# Designing a minibinder for a Streptomyces peptidoglycan binding-like domain

The surface our binder covers consists mainly of two helical stretches and the loop between them, with aromatic side chains bordered by polar and charged ones. It belongs to our target, a peptidoglycan binding-like domain-containing protein from Streptomyces.

Target sequence: MNLLPARAAASAALTVSLLLGSAAAASAASAPAEPDLTGLSCGYDNRTPPPPVTLGAKGRTVMEARCLLTFWTGLQATEEEPRDVFGPDAESATRFFQEKRGLPGTGVVDAATWTELRHS

Starting binder, 69 residues: QRRKRMSKKERRQFLRSVRYFREFLRYMRERAGKPLDLERDFRRFKRVLKKRYGSKLSDEEFEELLREA

Co-folded model of the target and the binder:
Amino acid sequence: MNLLPARAAASAALTVSLLLGSAAAASAASAPAEPDLTGLSCGYDNRTPPPPVTLGAKGRTVMEARCLLTFWTGLQATEEEPRDVFGPDAESATRFFQEKRGLPGTGVVDAATWTELRHS
Amino acid sequence: QRRKRMSKKERRQFLRSVRYFREFLRYMRERAGKPLDLERDFRRFKRVLKKRYGSKLSDEEFEELLREA
Repeated sequence: MNLLPARAAASAALTVSLLLGSAAAASAASAPAEPDLTGLSCGYDNRTPPPPVTLGAKGRTVMEARCLLTFWTGLQATEEEPRDVFGPDAESATRFFQEKRGLPGTGVVDAATWTELRHS
Repeated sequence: QRRKRMSKKERRQFLRSVRYFREFLRYMRERAGKPLDLERDFRRFKRVLKKRYGSKLSDEEFEELLREA
């Protein structure tokens, strides 16, 4: 007669605790530590690093990349390529900058490129 | 004055930025295939450097550093 109470009690509480056991492993994996925020910043995207920026990207992350590229190269926004659009000129400035820093000349603002844009 | 002086690292960044600017203008002129307004572009670029470093340099020191690059 006690079939339902025993099953419900056994499965509900203990199963949830076992799934949360992964939280102990997750807490061990979440330790960001580097104070690398002393570099250049334009304030449009302060993540360390921001997401990668590729040809055709738009938005505040692009504004950050373009602002830093303007500092290093003098890249100018135009009507065709405004400050929030990553177009061919921004890609060319990125390739140029990557070459000057000994990075692969992909034209993609990847994590390594973000590091170089903000430091040195 | 309470202005921080420009560090050695910042000075290197400034000089490197000016050198890169000159090289990049040539690079883009070759790709664009049209005359660039070099005076306008240089004026805009100087504003960028002045915004970042102007509190750390007098106007005269700023122009000297530009000439050094």

Every structure and binding outcome here is computed, and none is measured. Each variant makes swaps in the reference, the best binder so far, and is compared with it. Residues are the binder's unless marked as the target's.

## Variant 1

Problem: Should we expect Gln13Glu, Ser17Ala, Tyr20Asp and Arg31Thr to leave binding intact, or change it?

Solution: Change it, much for the worse, by prediction. In the reference, Tyr20 lies against target Trp72, Phe96, Phe97 and Lys100 and hydrogen-bonds to target Arg101. Aspartate probably cannot fill that space, though the variant has no reliable pose to inspect.

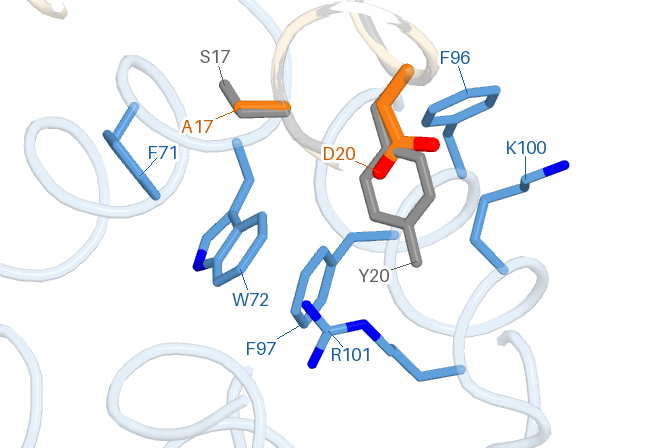
Tyr20Asp and Ser17Ala overlaid on the reference pose near target Phe71 and Trp72, with old side chains gray, new ones orange and target residues blue. The close-ups each come from a single predicted structure, whose polar contacts are dashed; the text counts only contacts that most of the models share.

## Variant 2

Problem: Would ordering Ser17Ala with Tyr20Asn give us a better binder?

Solution: No, a far worse predicted binder, with no dependable placement. Alanine cannot make Ser17's hydrogen bond to the target's Phe71 backbone, and asparagine, though uncharged, lacks tyrosine's ring. Either loss could matter.

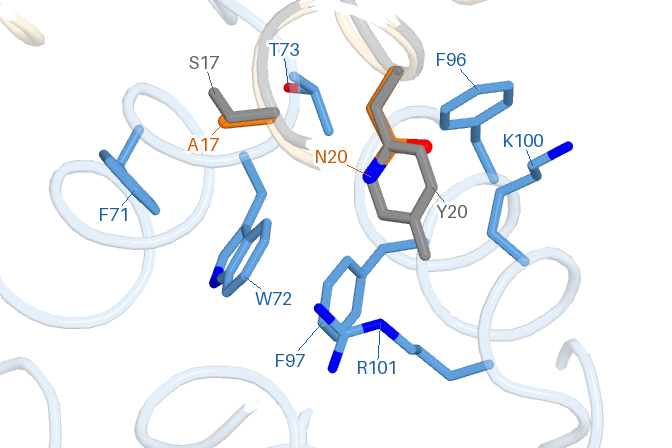
Tyr20Asn and Ser17Ala overlaid on the reference pose near target Phe71, Trp72 and Arg101.

## Variant 3

Problem: Does combining Gln13Leu, Phe24Trp, Phe45Val and Arg52Val improve binding, or is it a liability?

Solution: It's a large predicted liability. Phe24, on the first helix, nestles among target Thr73, Leu75, Ala93 and Phe96. Tryptophan may fit poorly there, but four swaps and an uncertain pose leave the cause open.

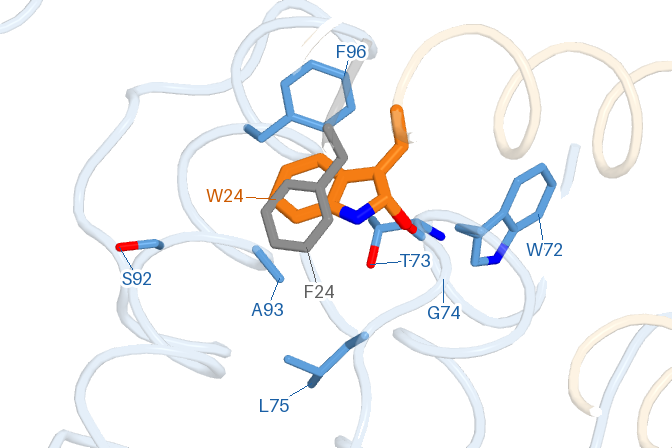
Phe24Trp among target Thr73, Leu75, Ala93 and Phe96.

## Variant 4

Problem: Are Arg2Lys, Tyr20Asp, Tyr27Phe and Leu38Met tolerated without loss of affinity?

Solution: No, predicted affinity falls steeply, and no convincing complex emerges. Arg2 and Leu38 have no stable target contacts, and position 27 keeps its ring, so suspicion falls on placing Asp20's charge among the target's aromatics.

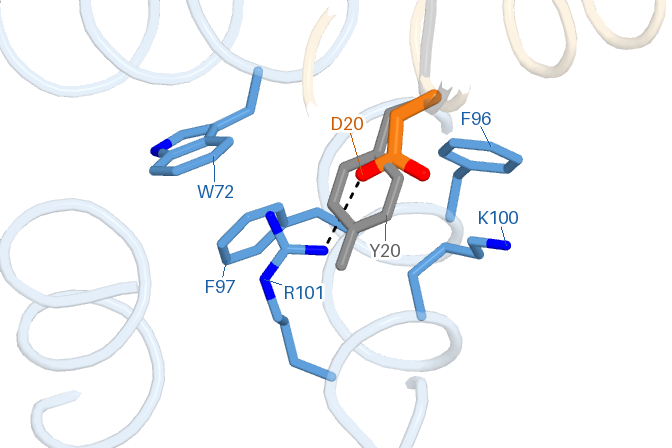
Tyr20Asp beside target Trp72, Phe96 and Phe97.

## Variant 5

Problem: Should we expect Phe24Leu and Arg44Leu to preserve binding, or change it?

Solution: Change it, greatly for the worse, with the modelled pose in doubt. Leucine is hydrophobic but may not reproduce Phe24's flat fit against the target. Replacing Arg44, which rests on target Gln76, could also contribute.

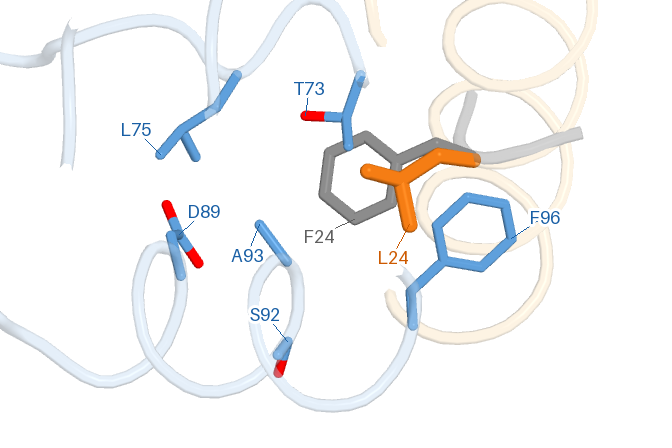
Phe24Leu overlaid on the reference pose near target Thr73, Ala93 and Phe96.

## Variant 6

Problem: Would ordering Ser17Ala with Phe45Tyr give us a better binder?

Solution: Yes, a better predicted binder, and our new reference. On the second helix, Tyr45 keeps the contact with target Gly74 and adds packing and a backbone hydrogen bond with target Phe71. Ala17 gives up serine's bond to that backbone but touches both target Phe71 and Trp72, while Tyr27 loses target Ser92. Tyrosine's hydroxyl plausibly takes over serine's job, though neither swap is tested alone.

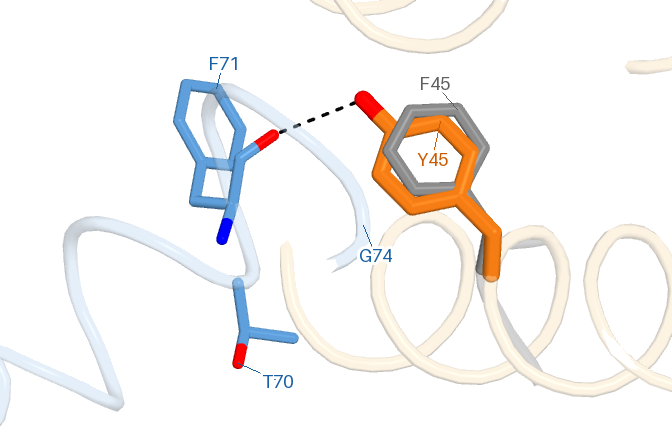
Phe45Tyr beside target Thr70, Phe71 and Gly74.

## Variant 7

Problem: Do Gln13Glu, Tyr20Asp, Glu23Asp and Asp41Glu improve binding, or are they a liability?

Solution: They're a severe predicted liability. Asp20 and Asp23 both form salt bridges with target Lys100, but position 20 loses target Trp72, Phe97 and Arg101, and position 13 also loses that tryptophan. An extra charge pair apparently cannot repay the missing packing.

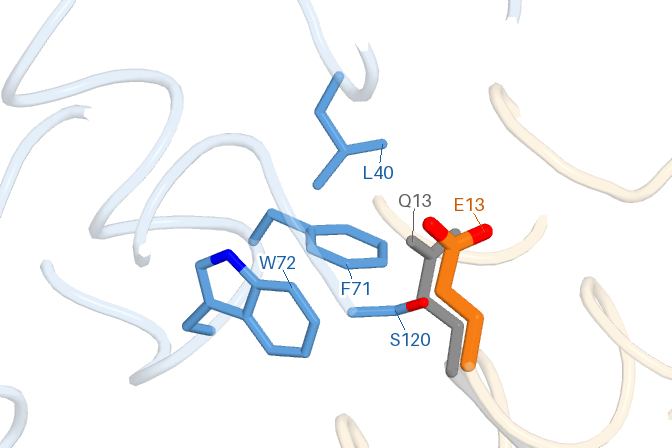
Gln13Glu near target Leu40, Phe71, Trp72 and Ser120.

## Variant 8

Problem: Are Gln13Trp, Glu23Ser, Met28Ala and Tyr45Leu tolerated without loss of affinity?

Solution: No, much predicted affinity is lost, and the placement is unreliable. Serine cannot keep Glu23's salt bridge with target Lys100, nor leucine Tyr45's hydrogen bond. Bulky Trp13 may add crowding.

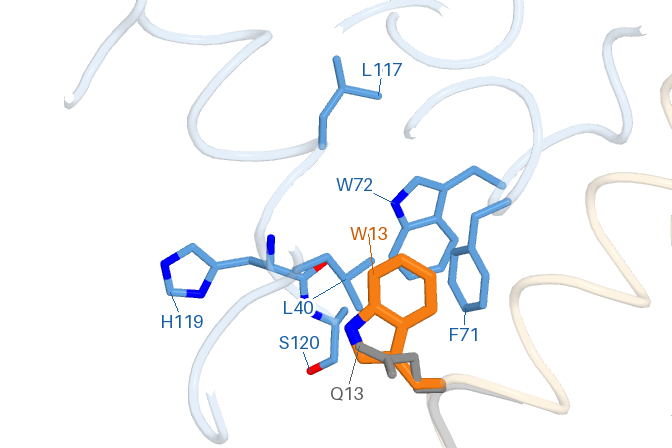
Gln13Trp overlaid on the reference pose near target Leu40, Trp72 and Ser120.

## Variant 9

Problem: Should we expect Lys9Glu, Phe21Thr, Tyr27Leu and Met28His to leave binding intact, or change it?

Solution: Leave it about intact, by prediction, so the reference stays. Thr21 still touches target Thr73 and hydrogen-bonds to the backbone of target Trp72 and Gly74, perhaps offsetting the lost ring. Leu27 retains target Phe96, His28 meets target Asp89, and Glu9 trades target Thr38 for a hydrogen bond to target Ser120.

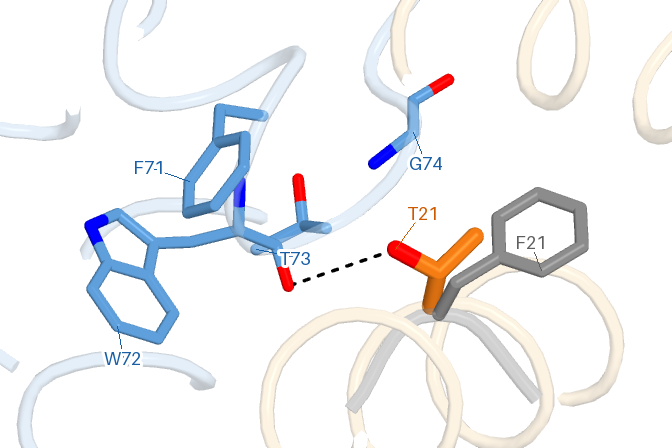
Phe21Thr beside target Trp72, Thr73 and Gly74.

## Variant 10

Problem: Would ordering Tyr20Leu with Tyr45Thr give us a better binder?

Solution: No, a much weaker one is predicted, without a trustworthy pose. Both tyrosines combine broad packing with a hydrogen bond. Leucine has no hydroxyl, and threonine's probably cannot reach as far.

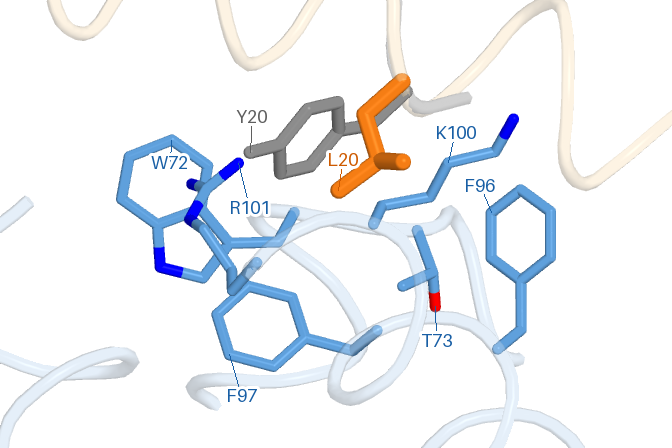
Tyr20Leu among target Trp72, Phe97 and Arg101.

## Variant 11

Problem: Does combining Tyr20Asp, Glu23Lys, Phe24Ala and Met28Asp improve binding, or is it a liability?

Solution: It's a major predicted liability, leaving the binder's position unresolved. Two central rings disappear, and Lys23 puts a positive charge where glutamate pairs with target Lys100, probably turning attraction into repulsion.

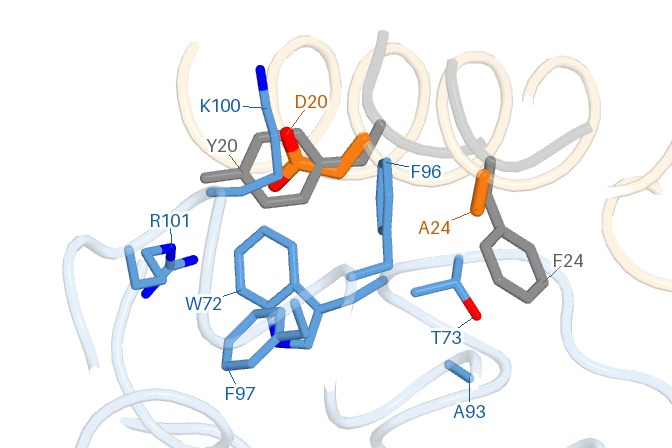
Tyr20Asp and Phe24Ala overlaid on the reference pose near target Trp72 and Phe96.

## Variant 12

Problem: Are Ala17Ile and Leu49Phe tolerated without loss of affinity?

Solution: No, computed affinity drops sharply. Ala17 and Leu49 meet target Phe71 from different helices, and both swaps add bulk. Overcrowding is plausible, although no reliable pose confirms it.

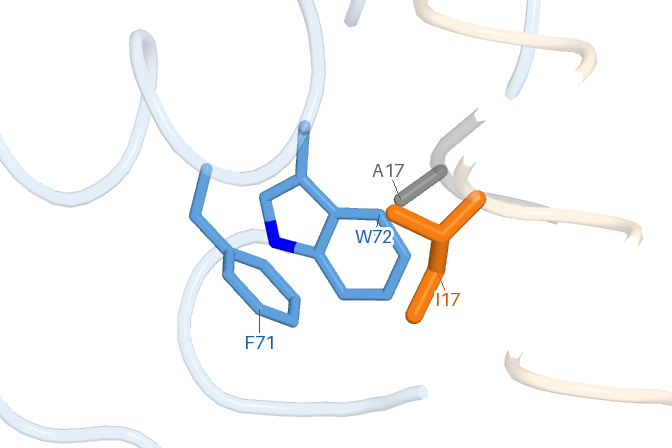
Ala17Ile beside target Phe71 and Trp72.

## Variant 13

Problem: Should we expect Arg16Tyr, Tyr20Met, Met28His and Tyr45Ser to preserve binding, or change it?

Solution: Change it, far for the worse, in the prediction. The binder shifts, and positions 16 and 45 lose their hold on the target. Met20 touches target Phe96 and Lys100 but lacks tyrosine's hydrogen bond. His28 gains hydrogen bonds to target Asp89 and Ser92, apparently too little compensation.

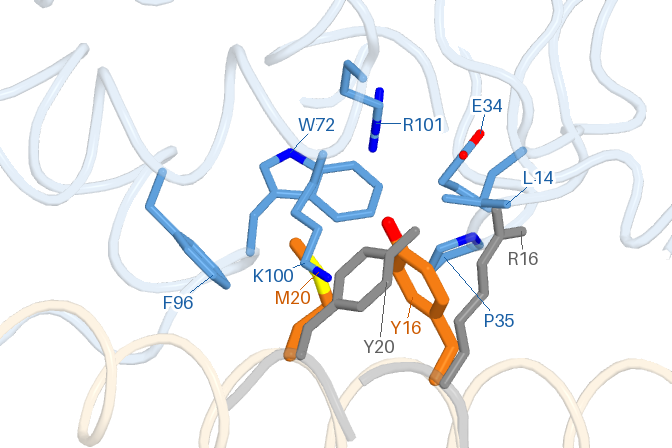
Tyr20Met and Arg16Tyr near target Trp72, Phe96 and Lys100, with the reference overlaid on the new pose.

## Variant 14

Problem: Would ordering Phe24Val, Tyr45Phe, Leu49Phe and Arg52Lys give us a better binder?

Solution: No, a far poorer predicted binder, with no settled pose. The swaps look conservative, yet they shrink position 24, remove Tyr45's hydroxyl and reshape the side chains around target Phe71. Shape may matter as much as chemical class.

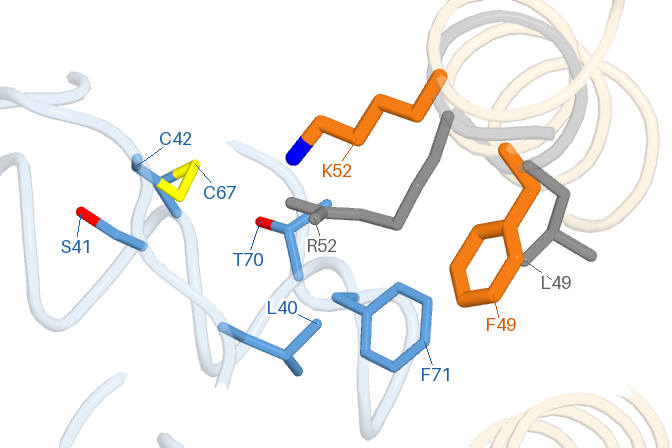
Arg52Lys and Leu49Phe overlaid on the reference pose near target Leu40 and Phe71.

## Variant 15

Problem: Does Phe24Val with Tyr45Arg improve binding, or is it a liability?

Solution: It's a heavy predicted liability, and the arrangement is uncertain. Valine probably underfills the space beside target Phe96, while flexible, charged arginine seems a poor substitute for a ring against target Phe71 and Gly74.

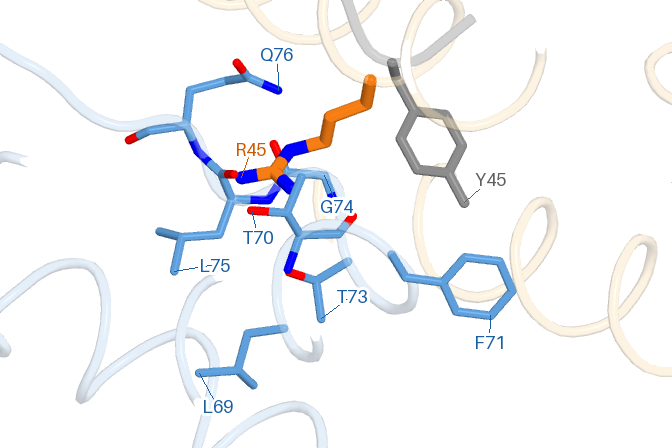
Tyr45Arg overlaid on the reference pose near target Phe71 and Gly74.

## Variant 16

Problem: Are Arg16Tyr, Tyr45Val, Val48Asn and Tyr53Ile tolerated without loss of affinity?

Solution: No, expected affinity plunges, and no credible pose remains. In the reference, Arg16 hydrogen-bonds to the target's Ser120 backbone, Val48 touches target Thr70, and both tyrosines contact target Phe71. The damage may be shared.

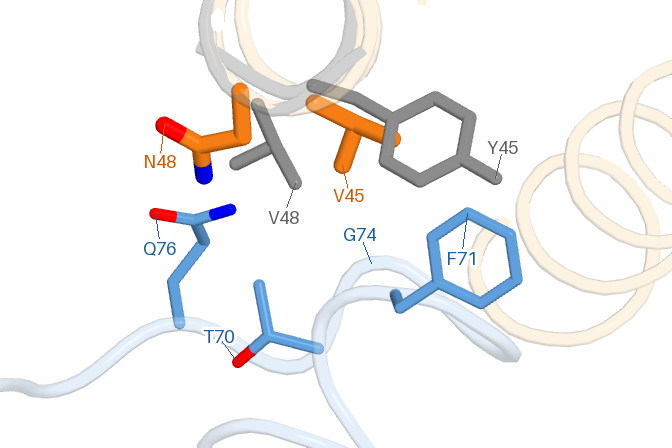
Tyr45Val and Val48Asn overlaid on the reference pose near target Thr70 and Phe71.

## Variant 17

Problem: Should we expect Phe24Gly and Tyr27Asn to leave binding intact, or change it?

Solution: Change it, much for the worse, with no firm pose predicted. Both swaps remove rings that lean on target Phe96, and glycine may also loosen the binder's helix.

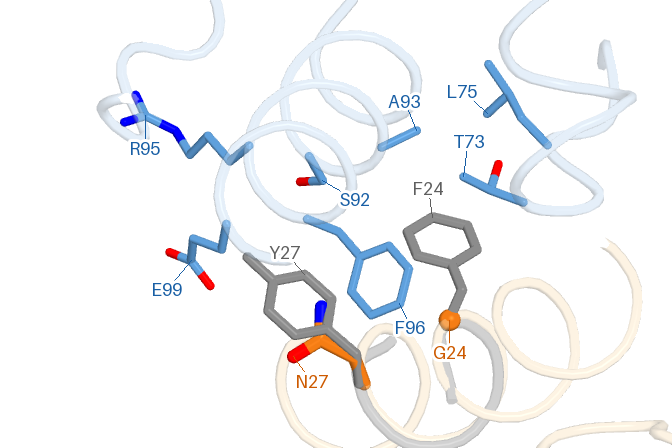
Phe24Gly and Tyr27Asn overlaid on the reference pose near target Ala93 and Phe96.

## Variant 18

Problem: Would ordering Gln13Glu, Arg26Glu, Ala32Val and Leu38Phe give us a better binder?

Solution: Yes, a better predicted binder, which becomes the reference. Glu13 keeps target Phe71 and Ser120 but loses target Leu40 and Trp72. Val32 grazes target Ser92, while Glu26 and Phe38 make no lasting target contact. Elsewhere, Lys9 loses target Thr38 and Arg31 gains a salt bridge with target Glu99. That bridge may help, but the contacts do not clearly explain the gain.

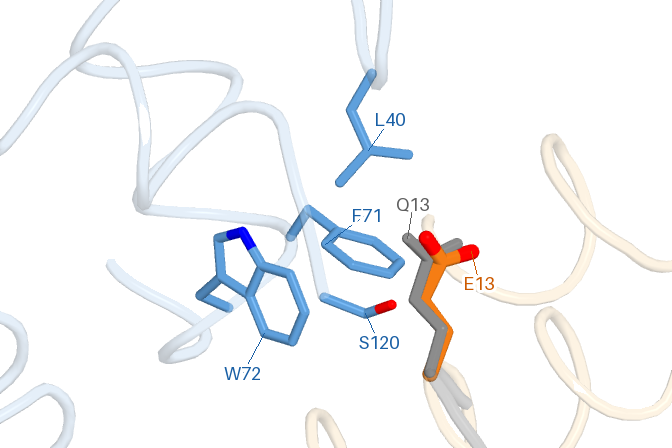
Gln13Glu near target Leu40, Phe71, Trp72 and Ser120.

## What this target wants

The best design is variant 18, predicted to bind far better than the start. It carries Ser17Ala and Phe45Tyr, followed by Gln13Glu, Arg26Glu, Ala32Val and Leu38Phe.

Final sequence: QRRKRMSKKERREFLRAVRYFREFLEYMRERVGKPLDFERDFRRYKRVLKKRYGSKLSDEEFEELLREA

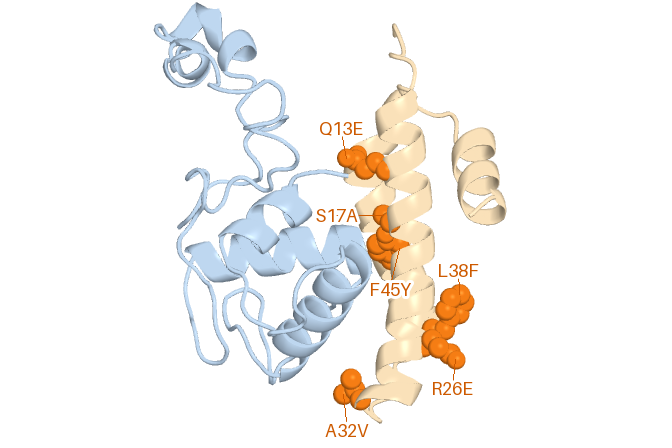
The final complex, with the target pale blue, the binder pale orange and side chains that differ from the start as orange spheres.

The predictions favor an aromatic core: Tyr20 against target Trp72 and Phe97 with a hydrogen bond to target Arg101, Phe24 against target Thr73, Ala93 and Phe96, and Tyr45 bonded to the target's Phe71 backbone. Small Ala17, with Leu49, Arg52 and Tyr53, surrounds that same target phenylalanine. At the rim, Glu23, Arg31 and Lys34 pair with target Lys100, Glu99 and Asp89, respectively. Positions 21 and 27 can do without rings in at least one combination.

Because swaps always come in groups, rules for single positions remain inferences. With that caution, the predictions favor keeping tyrosine at 20 and 45 and phenylalanine at 24, and avoiding smaller or charged replacements there, tryptophan at 24, and added bulk at 17 and 49 together.